# Designing a minibinder for a Caldilineaceae response regulator

The target is a response regulator transcription factor from Caldilineaceae.

Target sequence: MASQTILVIEDEASTSKLLSHILRREGYQVHTARTGPEGLRLAHEVQPDLIILDIVLPGMDGYEVCRYLRADPDTEKVPILMLTAMGRPADQRVGFEMGADDYITKPFVLADLLNRIRSIFFFSNSSIF

Starting binder sequence: SDEHLELAVQAMEAALAGDFEKFKELLKKLISLRPDKAGEYMEEKIIKEAEKLEGNAVGLNQFVQIVFKYLFGDEDN

Co-folded model of the target and the binder:
């Protein structure tokens, strides 16, 4: 398959760099954004195959970013994997109500992260509508 | 491209593979890149905490990320 593109929206630079390195080692093309508005702009410009989105962002938080992505026809179908420092059910419930596809907590297990990404791509591609 | 990123991933891989001696070697190399954040005492403490997690592949994988954030998290570019 052609290399898939992932957009990482994460304000903490070391986390963003580590995630990007992991994903590039797996053969993905990676773009990064440090804020919600930058992430929304890049989502349009890049048209990624997956967005990895931290909930905690300066200004516009990840829940608002997710809501805007789902409200825009150009990005409404892009799969979203939320990153959270807190795996609390309330955070997950709000993210799913905003249209997120899955969640993973930080710090993550490397294999779990990669398996969730592969699962998202598998089900997104097999939904041939 | 940066050595610290590759060392961190390799340490996570070693943790998941159950190779604790390789994990420690990689973690020490990672720590040595920031002697300003972790001198001899802090390095010893970090390694001792890792030793408590020997046999816990998931815990060691997550521990690398905690240490990584401590060492490199304050250098937003």
């Amino acid at each position: 398959m052609a290399s898939q593109t992932i957009l990482v929206i994460e304000d903490e630079a070391s986390t963003s760099k580590l995630l990007s390195h992991i994903l590039r080692r797996e053969g993905y093309q990676v773009h990064t954004a440090r804020t919600g508005p930058e992430g929304l702009r890049l989502a349009h410009e890049v048209q990624p195959d997956l967005i990895i989105l931290d909930i905690v962002l300066p200004g516009m938080d990840g829940y608002e970013v997710c809501r805007y992505l789902r409200a825009d026809p150009d990005t409404e179908k892009v799969p979203i994997l939320m990153l959270t420092a807190m795996g609390r059910p309330a955070d997950q419930r709000v993210g799913f109500e905003m249209g997120a596809d899955d969640y993973i907590t930080k710090p993550f297990v490397l294999a779990d992260l990669l398996n969730r990404i592969r699962s998202i791509f598998f089900f997104s591609n097999s939904s041939i509508f | 491209s940066d050595e610290h990123l590759e060392l961190a991933v390799q340490a996570m891989e070693a943790a998941l593979a159950g190779d604790f001696e390789k994990f420690k070697e990689l973690l020490k190399k990672l720590i040595s890149l920031r002697p300003d954040k972790a001198g001899e005492y802090m390095e010893e403490k970090i390694i001792k905490e890792a030793e408590k997690l020997e046999g816990n592949a998931v815990g060691l994988n997550q521990f690398v990320q905690i240490v990584f954030k401590y060492l490199f998290g304050d250098e937003d570019n």

All structures and effects on binding described here are computed predictions, not laboratory measurements.

1. What happens when the binder changes serine 1 to alanine, valine 9 to arginine and leucine 16 to phenylalanine? Ser1, in a loop, has no lasting target contact. In helix 1, Val9 rests against target Ile22 and Arg25, while Leu16 grazes target Val109, Leu110 and Ala111. Prediction: The variant greatly underperforms the starting design in silico, with no reliable bound arrangement. Arg9 may be repelled by target Arg25, but the effects of the three substitutions cannot be separated.

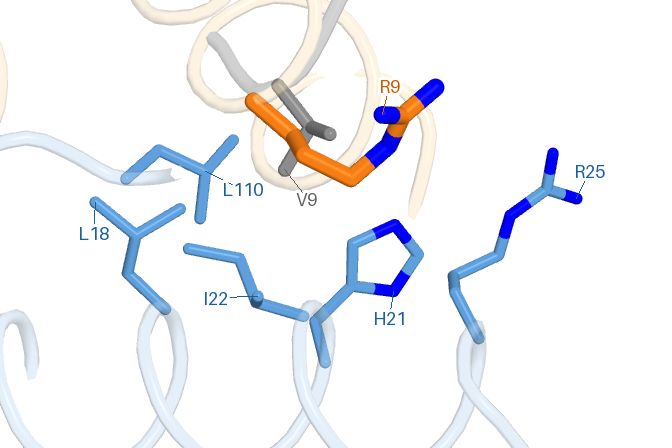
Valine 9 to arginine near target Ile22 and Arg25, with the old side chain in gray, the new one in orange and target residues in blue. The close-ups each come from a single predicted structure, whose polar contacts are dashed; the text follows the consensus of the predictions, so the two can differ.

2. How does the starting design respond to changing glutamate 6 to aspartate? Glu6, in helix 1, hydrogen bonds to target His21 and lies against target Arg25, forming a salt bridge. Prediction: The substitution is computed to be unfavorable. Asp6 keeps the hydrogen bond but loses Arg25. The charge is unchanged, so the side chain is probably too short to serve both partners.

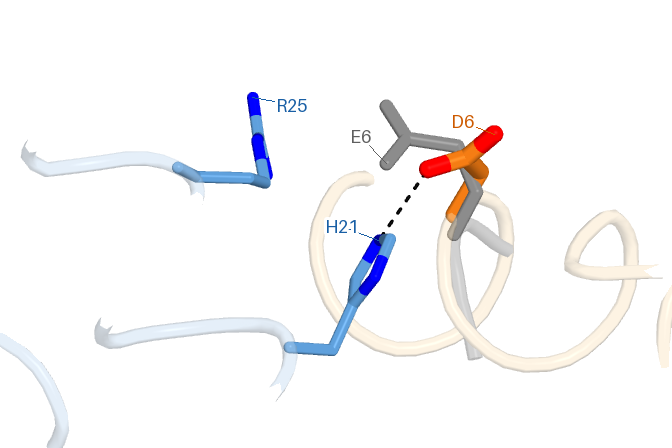
Glutamate 6 to aspartate, with target His21 and Arg25.

3. What about leucine 16 to glutamate, where helix 1 only brushes target Val109, Leu110 and Ala111? Prediction: This is predicted to boost binding, and the variant becomes the best design so far. Glu16 settles against Leu110 and Ala111 and hydrogen bonds to their backbone. Binder Met12 also gains contact with target Leu110, and binder Val58 with target Val109. Leu110 and Ala111 begin a target helix, where exposed backbone NH groups likely suit a carboxylate.

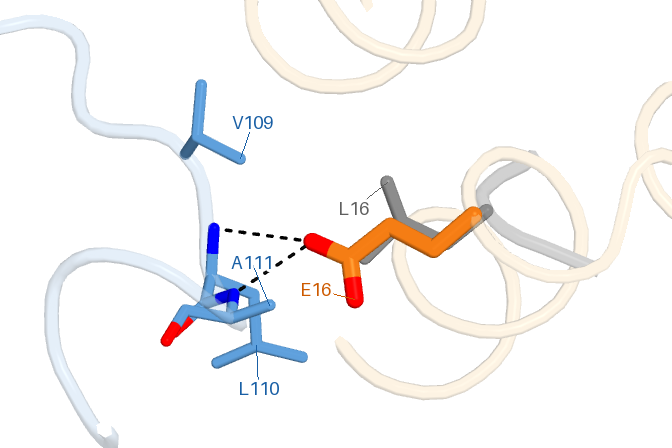
Leucine 16 to glutamate beside target Val109, Leu110 and Ala111.

4. With Glu16 in the binder, what does changing glutamate 6 to aspartate do? Glu6 still has its hydrogen bond to target His21 and its salt bridge with target Arg25. Prediction: The variant underperforms the best design so far in silico. Asp6 again holds only His21, which suggests that the new contacts at position 16 do not remove the need for reach here.

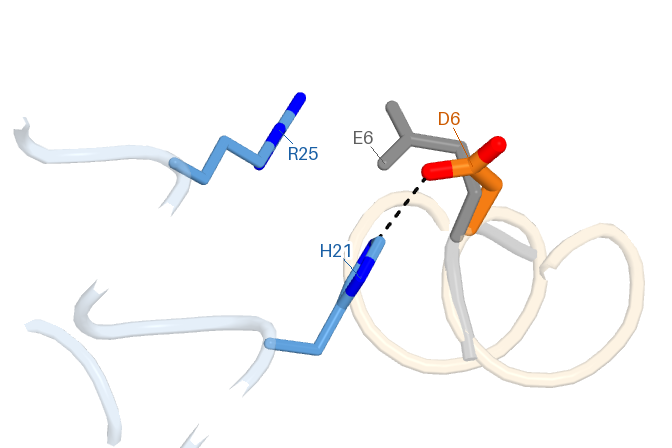
Glutamate 6 to aspartate beside target His21 and Arg25.

5. What follows from changing glutamate 16 to asparagine? Glu16 lies against target Leu110 and Ala111 and hydrogen bonds to their backbone. Prediction: The substitution is predicted to be severely damaging. Asn16 only skims those residues, and the hydrogen bonds disappear. Being polar seems insufficient, and the position probably needs glutamate's length, its charge or both.

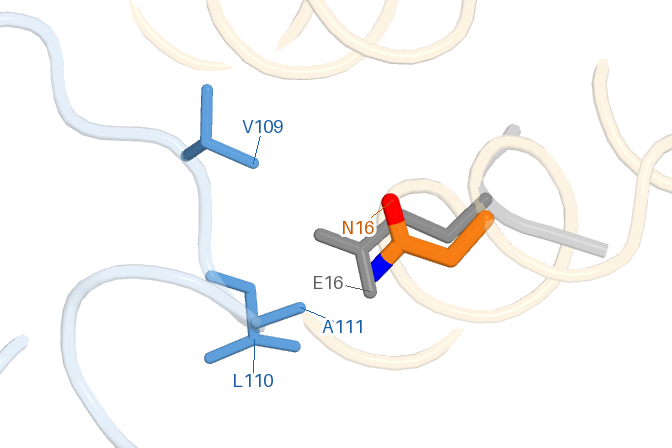
Glutamate 16 to asparagine, with target Val109, Leu110 and Ala111.

6. How does leucine 5 to isoleucine fare in helix 1, where Leu5 nestles against target Lys17, Leu18 and His21? Prediction: It is computed to be highly unfavorable, and the binder cannot be placed on the target with confidence. Isoleucine branches closer to the backbone, which may suit the helix or this surface less well, though there are no dependable contacts to confirm that.

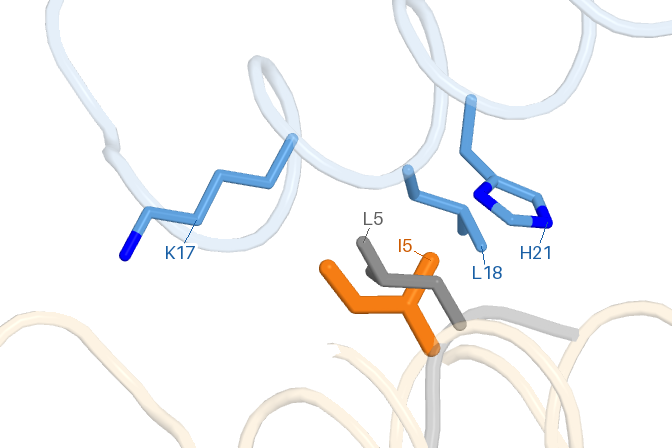
Leucine 5 to isoleucine near target Lys17, Leu18 and His21.

7. In helix 4, what is the effect of changing asparagine 61 to histidine? Asn61 touches target Val109 and hydrogen bonds to the backbone of target Leu110. Prediction: The substitution is predicted to diminish binding sharply. His61 leans on both residues without the hydrogen bond, and binder Glu16 loses its own bond to the Leu110 backbone. The bulkier ring may crowd the site that Glu16 uses.

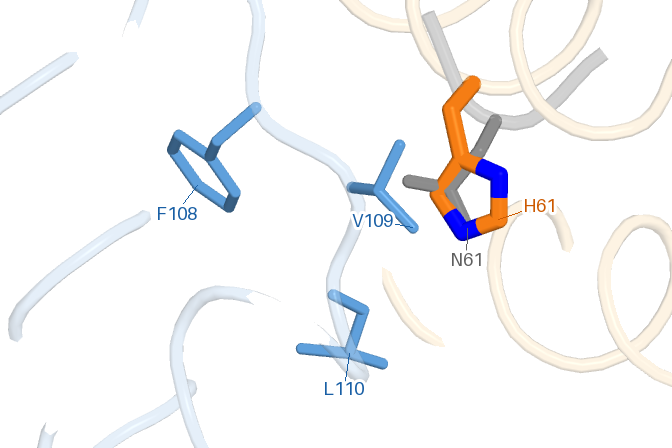
Asparagine 61 to histidine, with target Phe108, Val109 and Leu110.

8. What does an added hydroxyl do, in phenylalanine 68 to tyrosine? Phe68, in helix 4, sits against target Ser14 and Leu18. Prediction: In silico, the variant underperforms. Tyr68 keeps both partners, but binder Met12 loses contact with target Leu18. The hydroxyl gains no hydrogen bond to the target, so it may be costly to accommodate near a hydrophobic patch.

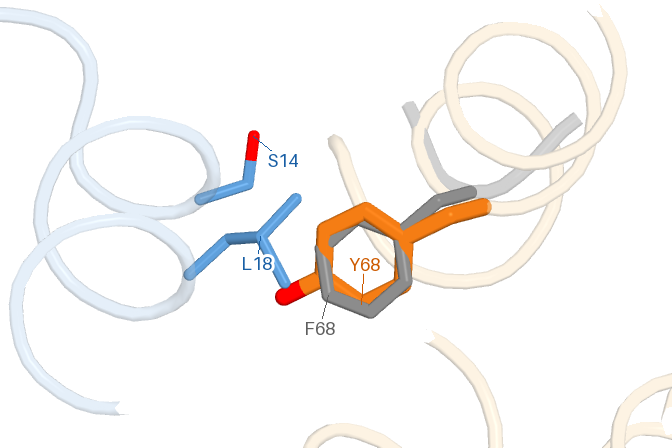
Phenylalanine 68 to tyrosine beside target Ser14 and Leu18.

9. What comes of changing valine 9 to phenylalanine, where helix 1 meets target Ile22 and Arg25? Prediction: The substitution is computed to be unfavorable. Phe9 keeps those contacts and reaches target Leu110, while binder Met12 shifts from target Leu18 to Phe108. However, binder Glu13 loses its salt bridge with Arg25, and binder Glu6 no longer lies closely against that arginine. The large ring probably disturbs the charged network around it.

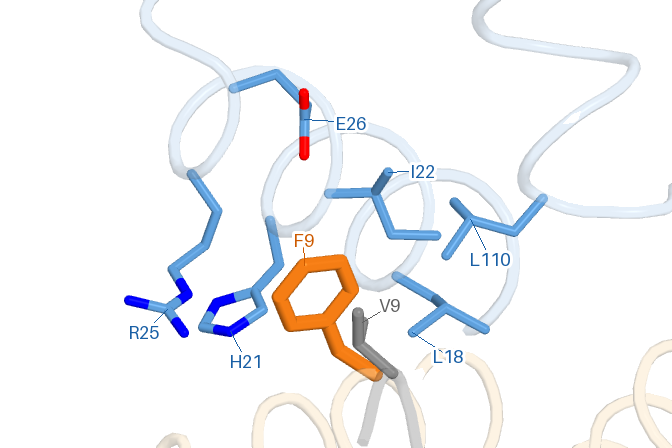
Valine 9 to phenylalanine among target residues including Ile22, Arg25 and Leu110.

10. What does changing aspartate 2 to glutamate do in the binder's opening loop, where Asp2 lightly touches target His21? Prediction: It is predicted to be tolerated, with essentially no change, and is not carried forward. Glu2 gains a hydrogen bond to His21. A bond from a potentially mobile chain end may return little more than it costs to hold in place.

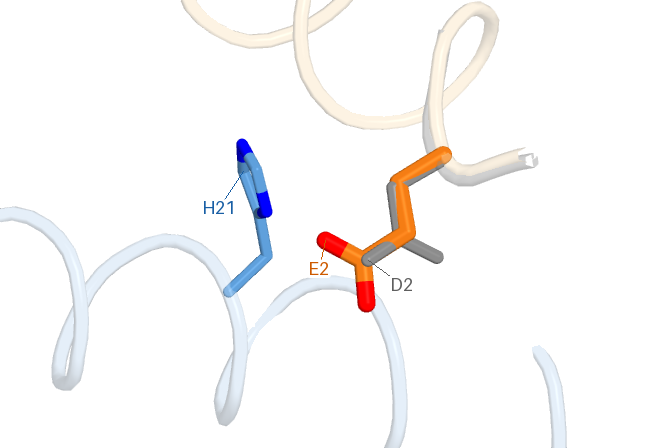
Aspartate 2 to glutamate, with target His21.

11. How does glutamate 6 to proline fare, given that Glu6 links target His21 and Arg25? Prediction: This substitution is predicted to be very damaging. Pro6 touches His21 without a hydrogen bond and loses Arg25, while binder Met12 trades target Leu18 for Phe108. Proline lacks both the carboxylate and a backbone NH, so it may distort helix 1 as well as remove polar contacts.

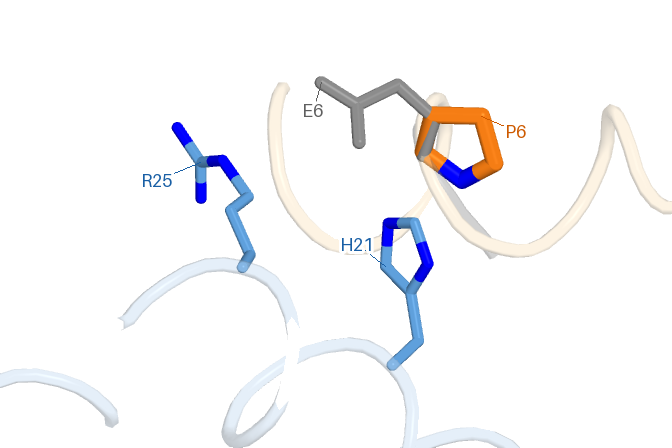
Glutamate 6 to proline near target His21 and Arg25.

12. What results from combining leucine 5 to isoleucine, glutamate 16 to leucine and phenylalanine 68 to tryptophan? Leu5 contacts target Lys17, Leu18 and His21, Glu16 bonds to the backbone of target Leu110 and Ala111, and Phe68 meets target Ser14 and Leu18. Prediction: The variant underperforms by a wide margin in silico and has no dependable position on the target. Ile5 alone has a similar effect, and Leu16 cannot make glutamate's hydrogen bonds, so the contribution of Trp68 remains unknown.

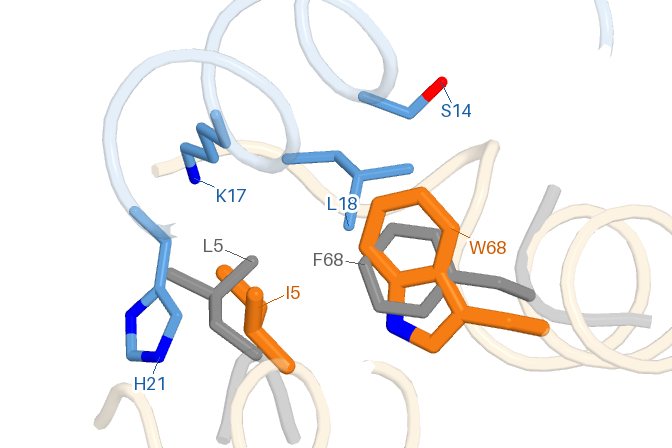
Leucine 5 to isoleucine and phenylalanine 68 to tryptophan, with target Ser14, Lys17, Leu18 and His21.

13. What if helix 4 changes valine 58 to lysine, glycine 59 to lysine and lysine 69 to arginine? Val58 touches target Val109, Gly59 has no consistent target partner, and Lys69 rests against target Glu12. Prediction: Together they are predicted to diminish binding. Lys58 keeps Val109, Lys59 finds no stable partner, and Arg69 only grazes target Glu12, Ser14 and Thr15. The looser contact with Glu12 may matter, but no single substitution can be blamed.

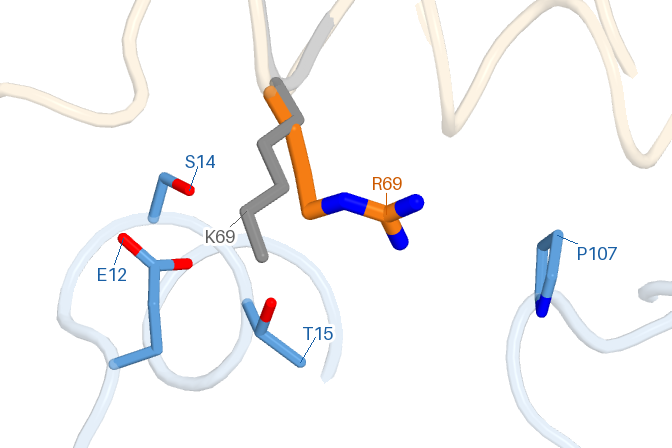
Lysine 69 to arginine near target Glu12, Ser14, Thr15 and Pro107.

14. How do methionine 42 to aspartate, asparagine 61 to glycine and lysine 69 to arginine fare together? Met42, in helix 3, makes no lasting target contact. Asn61 touches target Val109 and bonds to the Leu110 backbone, and Lys69 meets target Glu12. Prediction: The combination is predicted to be highly advantageous and becomes the best design so far. Arg69 forms a salt bridge with Glu12, while neither Asp42 nor Gly61 steadily contacts the target. Binder Met12 moves from target Leu18 to Phe108, and binder Glu16 shifts its packing from target Ala111 to Val109. The salt bridge may help, and glycine may leave Glu16 more room, but the credit cannot be divided.

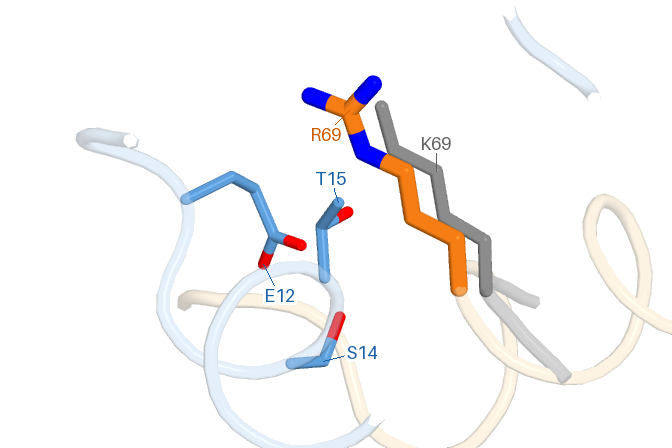
Lysine 69 to arginine, with target Glu12, Ser14 and Thr15.

15. What does valine 58 to lysine do alone in this design, where Val58 lies against target Val109? Prediction: The variant outperforms the best design so far in silico and takes its place. Lys58 retains Val109, which binder Gln62 now touches too. Lysine's long hydrocarbon stem can plausibly stand in for valine while allowing a closer fit. The outcome of variant 13 therefore probably reflects its other substitutions or its different background.

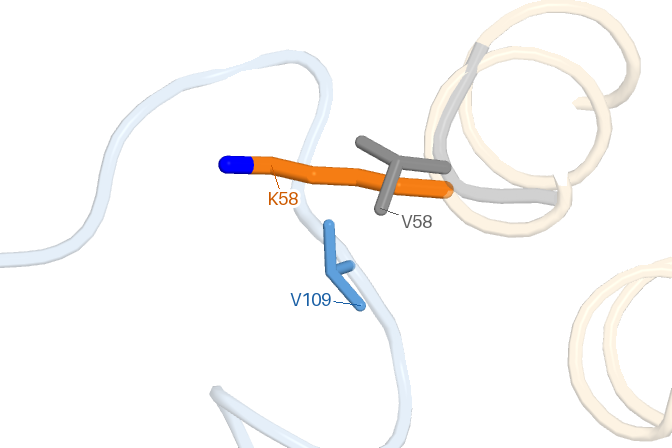
Valine 58 to lysine beside target Val109.

16. What about glutamine 65 to arginine in helix 4? Gln65 lies along target Pro107 and Phe108 and hydrogen bonds to the Phe108 backbone. Prediction: The substitution is computed to be strongly unfavorable, leaving no trustworthy bound arrangement. Glutamine's neutral amide likely matches this target loop in a way that the longer, charged arginine cannot.

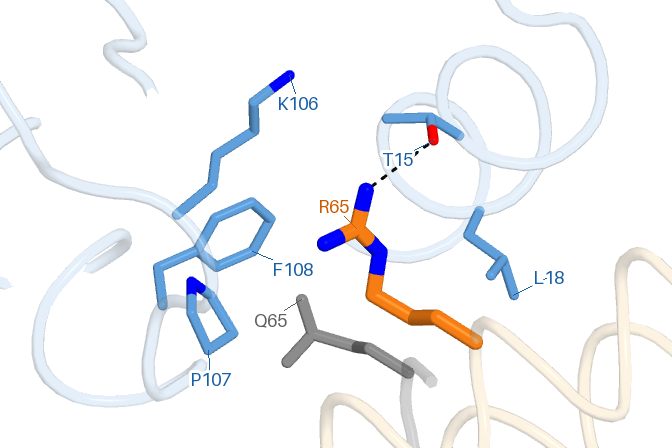
Glutamine 65 to arginine among target residues including Lys106, Pro107 and Phe108.

17. What is the effect of glutamate 13 to aspartate in helix 1, where Glu13 forms a salt bridge with target Arg25? Prediction: It is predicted to diminish binding. Asp13 keeps the salt bridge, so the contacts do not explain the result. Aspartate's lower preference for helices is one possible cause.

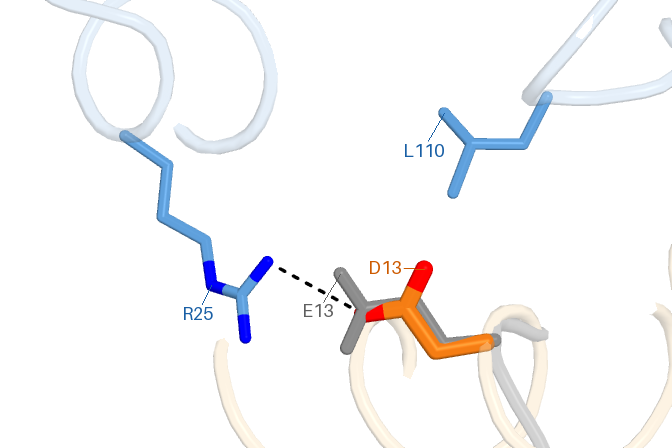
Glutamate 13 to aspartate, with target Arg25 and Leu110.

18. What happens with leucine 5 to isoleucine, glutamine 10 to methionine and phenylalanine 68 to glutamate? Leu5 meets target Lys17, Leu18 and His21, Gln10 in helix 1 brushes target Arg25, and Phe68 rests on target Ser14 and Leu18. Prediction: The set is predicted to be severely damaging. Ile5 keeps leucine's partners, Met10 has no lasting contact, and Glu68 hydrogen bonds to Ser14 but gives up Leu18. Binder Glu6 and Val9 now lean on His21, but Glu6 loses its hydrogen bond and salt bridge, and Val9 loses Arg25. Lost hydrophobic cover and disrupted polar contacts may both contribute.

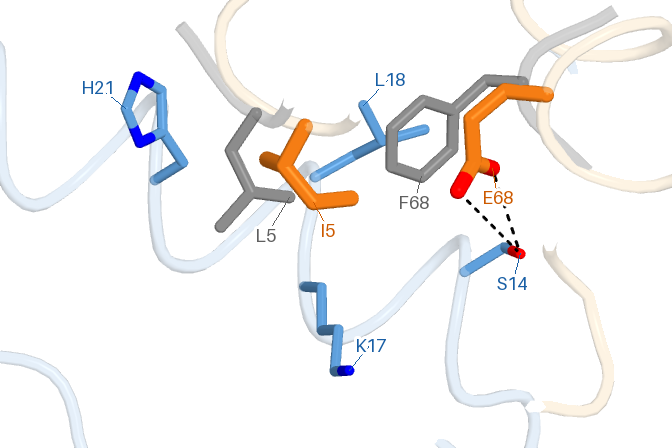
Leucine 5 to isoleucine and phenylalanine 68 to glutamate near target Ser14, Lys17, Leu18 and His21.

19. How does the binder respond to aspartate 2 to glycine, arginine 69 to glutamine and glycine 73 to tyrosine? Asp2 has no consistent target contact in this design, Arg69 forms a salt bridge with target Glu12, and Gly73, in a loop, skims target Glu12 and Ser14. Prediction: The variant underperforms in silico. Gly2 has no stable partner, and Gln69 and Tyr73 only graze Glu12 and Ser14. New salt bridges join binder Lys58 to target Asp112 and binder Glu75 to target Lys17. Losing the Glu12 bridge may outweigh them, although that change is not isolated.

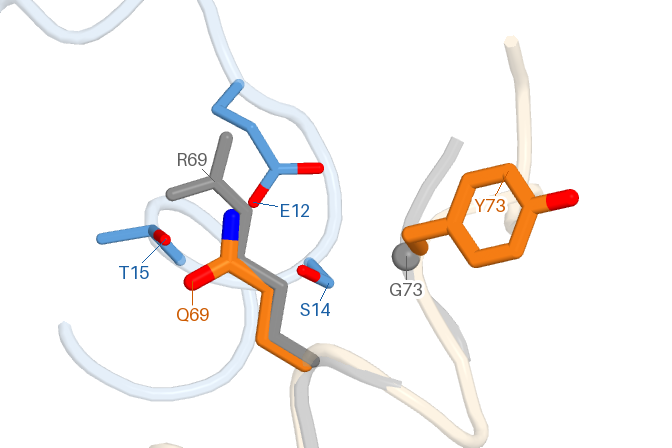
Arginine 69 to glutamine and glycine 73 to tyrosine, with target Glu12, Ser14 and Thr15.

The best design overall is variant 15, which greatly outperforms the start in silico and has a confidently predicted interface. It carries leucine 16 to glutamate, methionine 42 to aspartate, valine 58 to lysine, asparagine 61 to glycine and lysine 69 to arginine.

Final binder sequence: SDEHLELAVQAMEAAEAGDFEKFKELLKKLISLRPDKAGEYDEEKIIKEAEKLEGNAKGLGQFVQIVFRYLFGDEDN

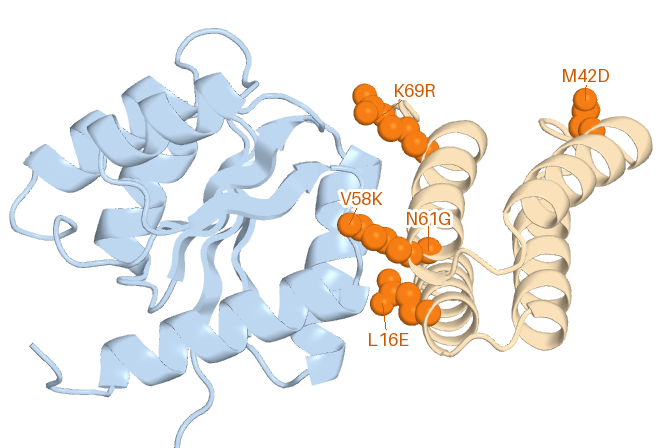
The final complex, with the target in pale blue, the binder in pale orange and side chains that differ from the start as orange spheres.

On binder helix 1, the predictions favor leucine at position 5 against target Lys17, Leu18 and His21, and a compact valine at 9 against target Ile22 and Arg25. They prefer glutamates at 6 and 13 to pair with Arg25, and another at 16 to bond to the backbone of target Leu110 and Ala111. Binder Met12 adds hydrophobic contact with target Phe108 and Leu110.

On helix 4, they favor lysine at 58 beside target Val109, glutamine at 65 for the target Phe108 backbone, and phenylalanine at 68 over target Ser14 and Leu18. Binder Gln62 and Ile66, neither of them varied, contact target Pro107. Glycine at 61 and an arginine at 69 that reaches target Glu12 are favored as part of a combination with binder Asp42.

The predictions argue against shortening the glutamates at 6, 13 and 16, and against isoleucine at 5, proline at 6, bulky rings at 9 or 61, arginine at 65 and added polarity at 68.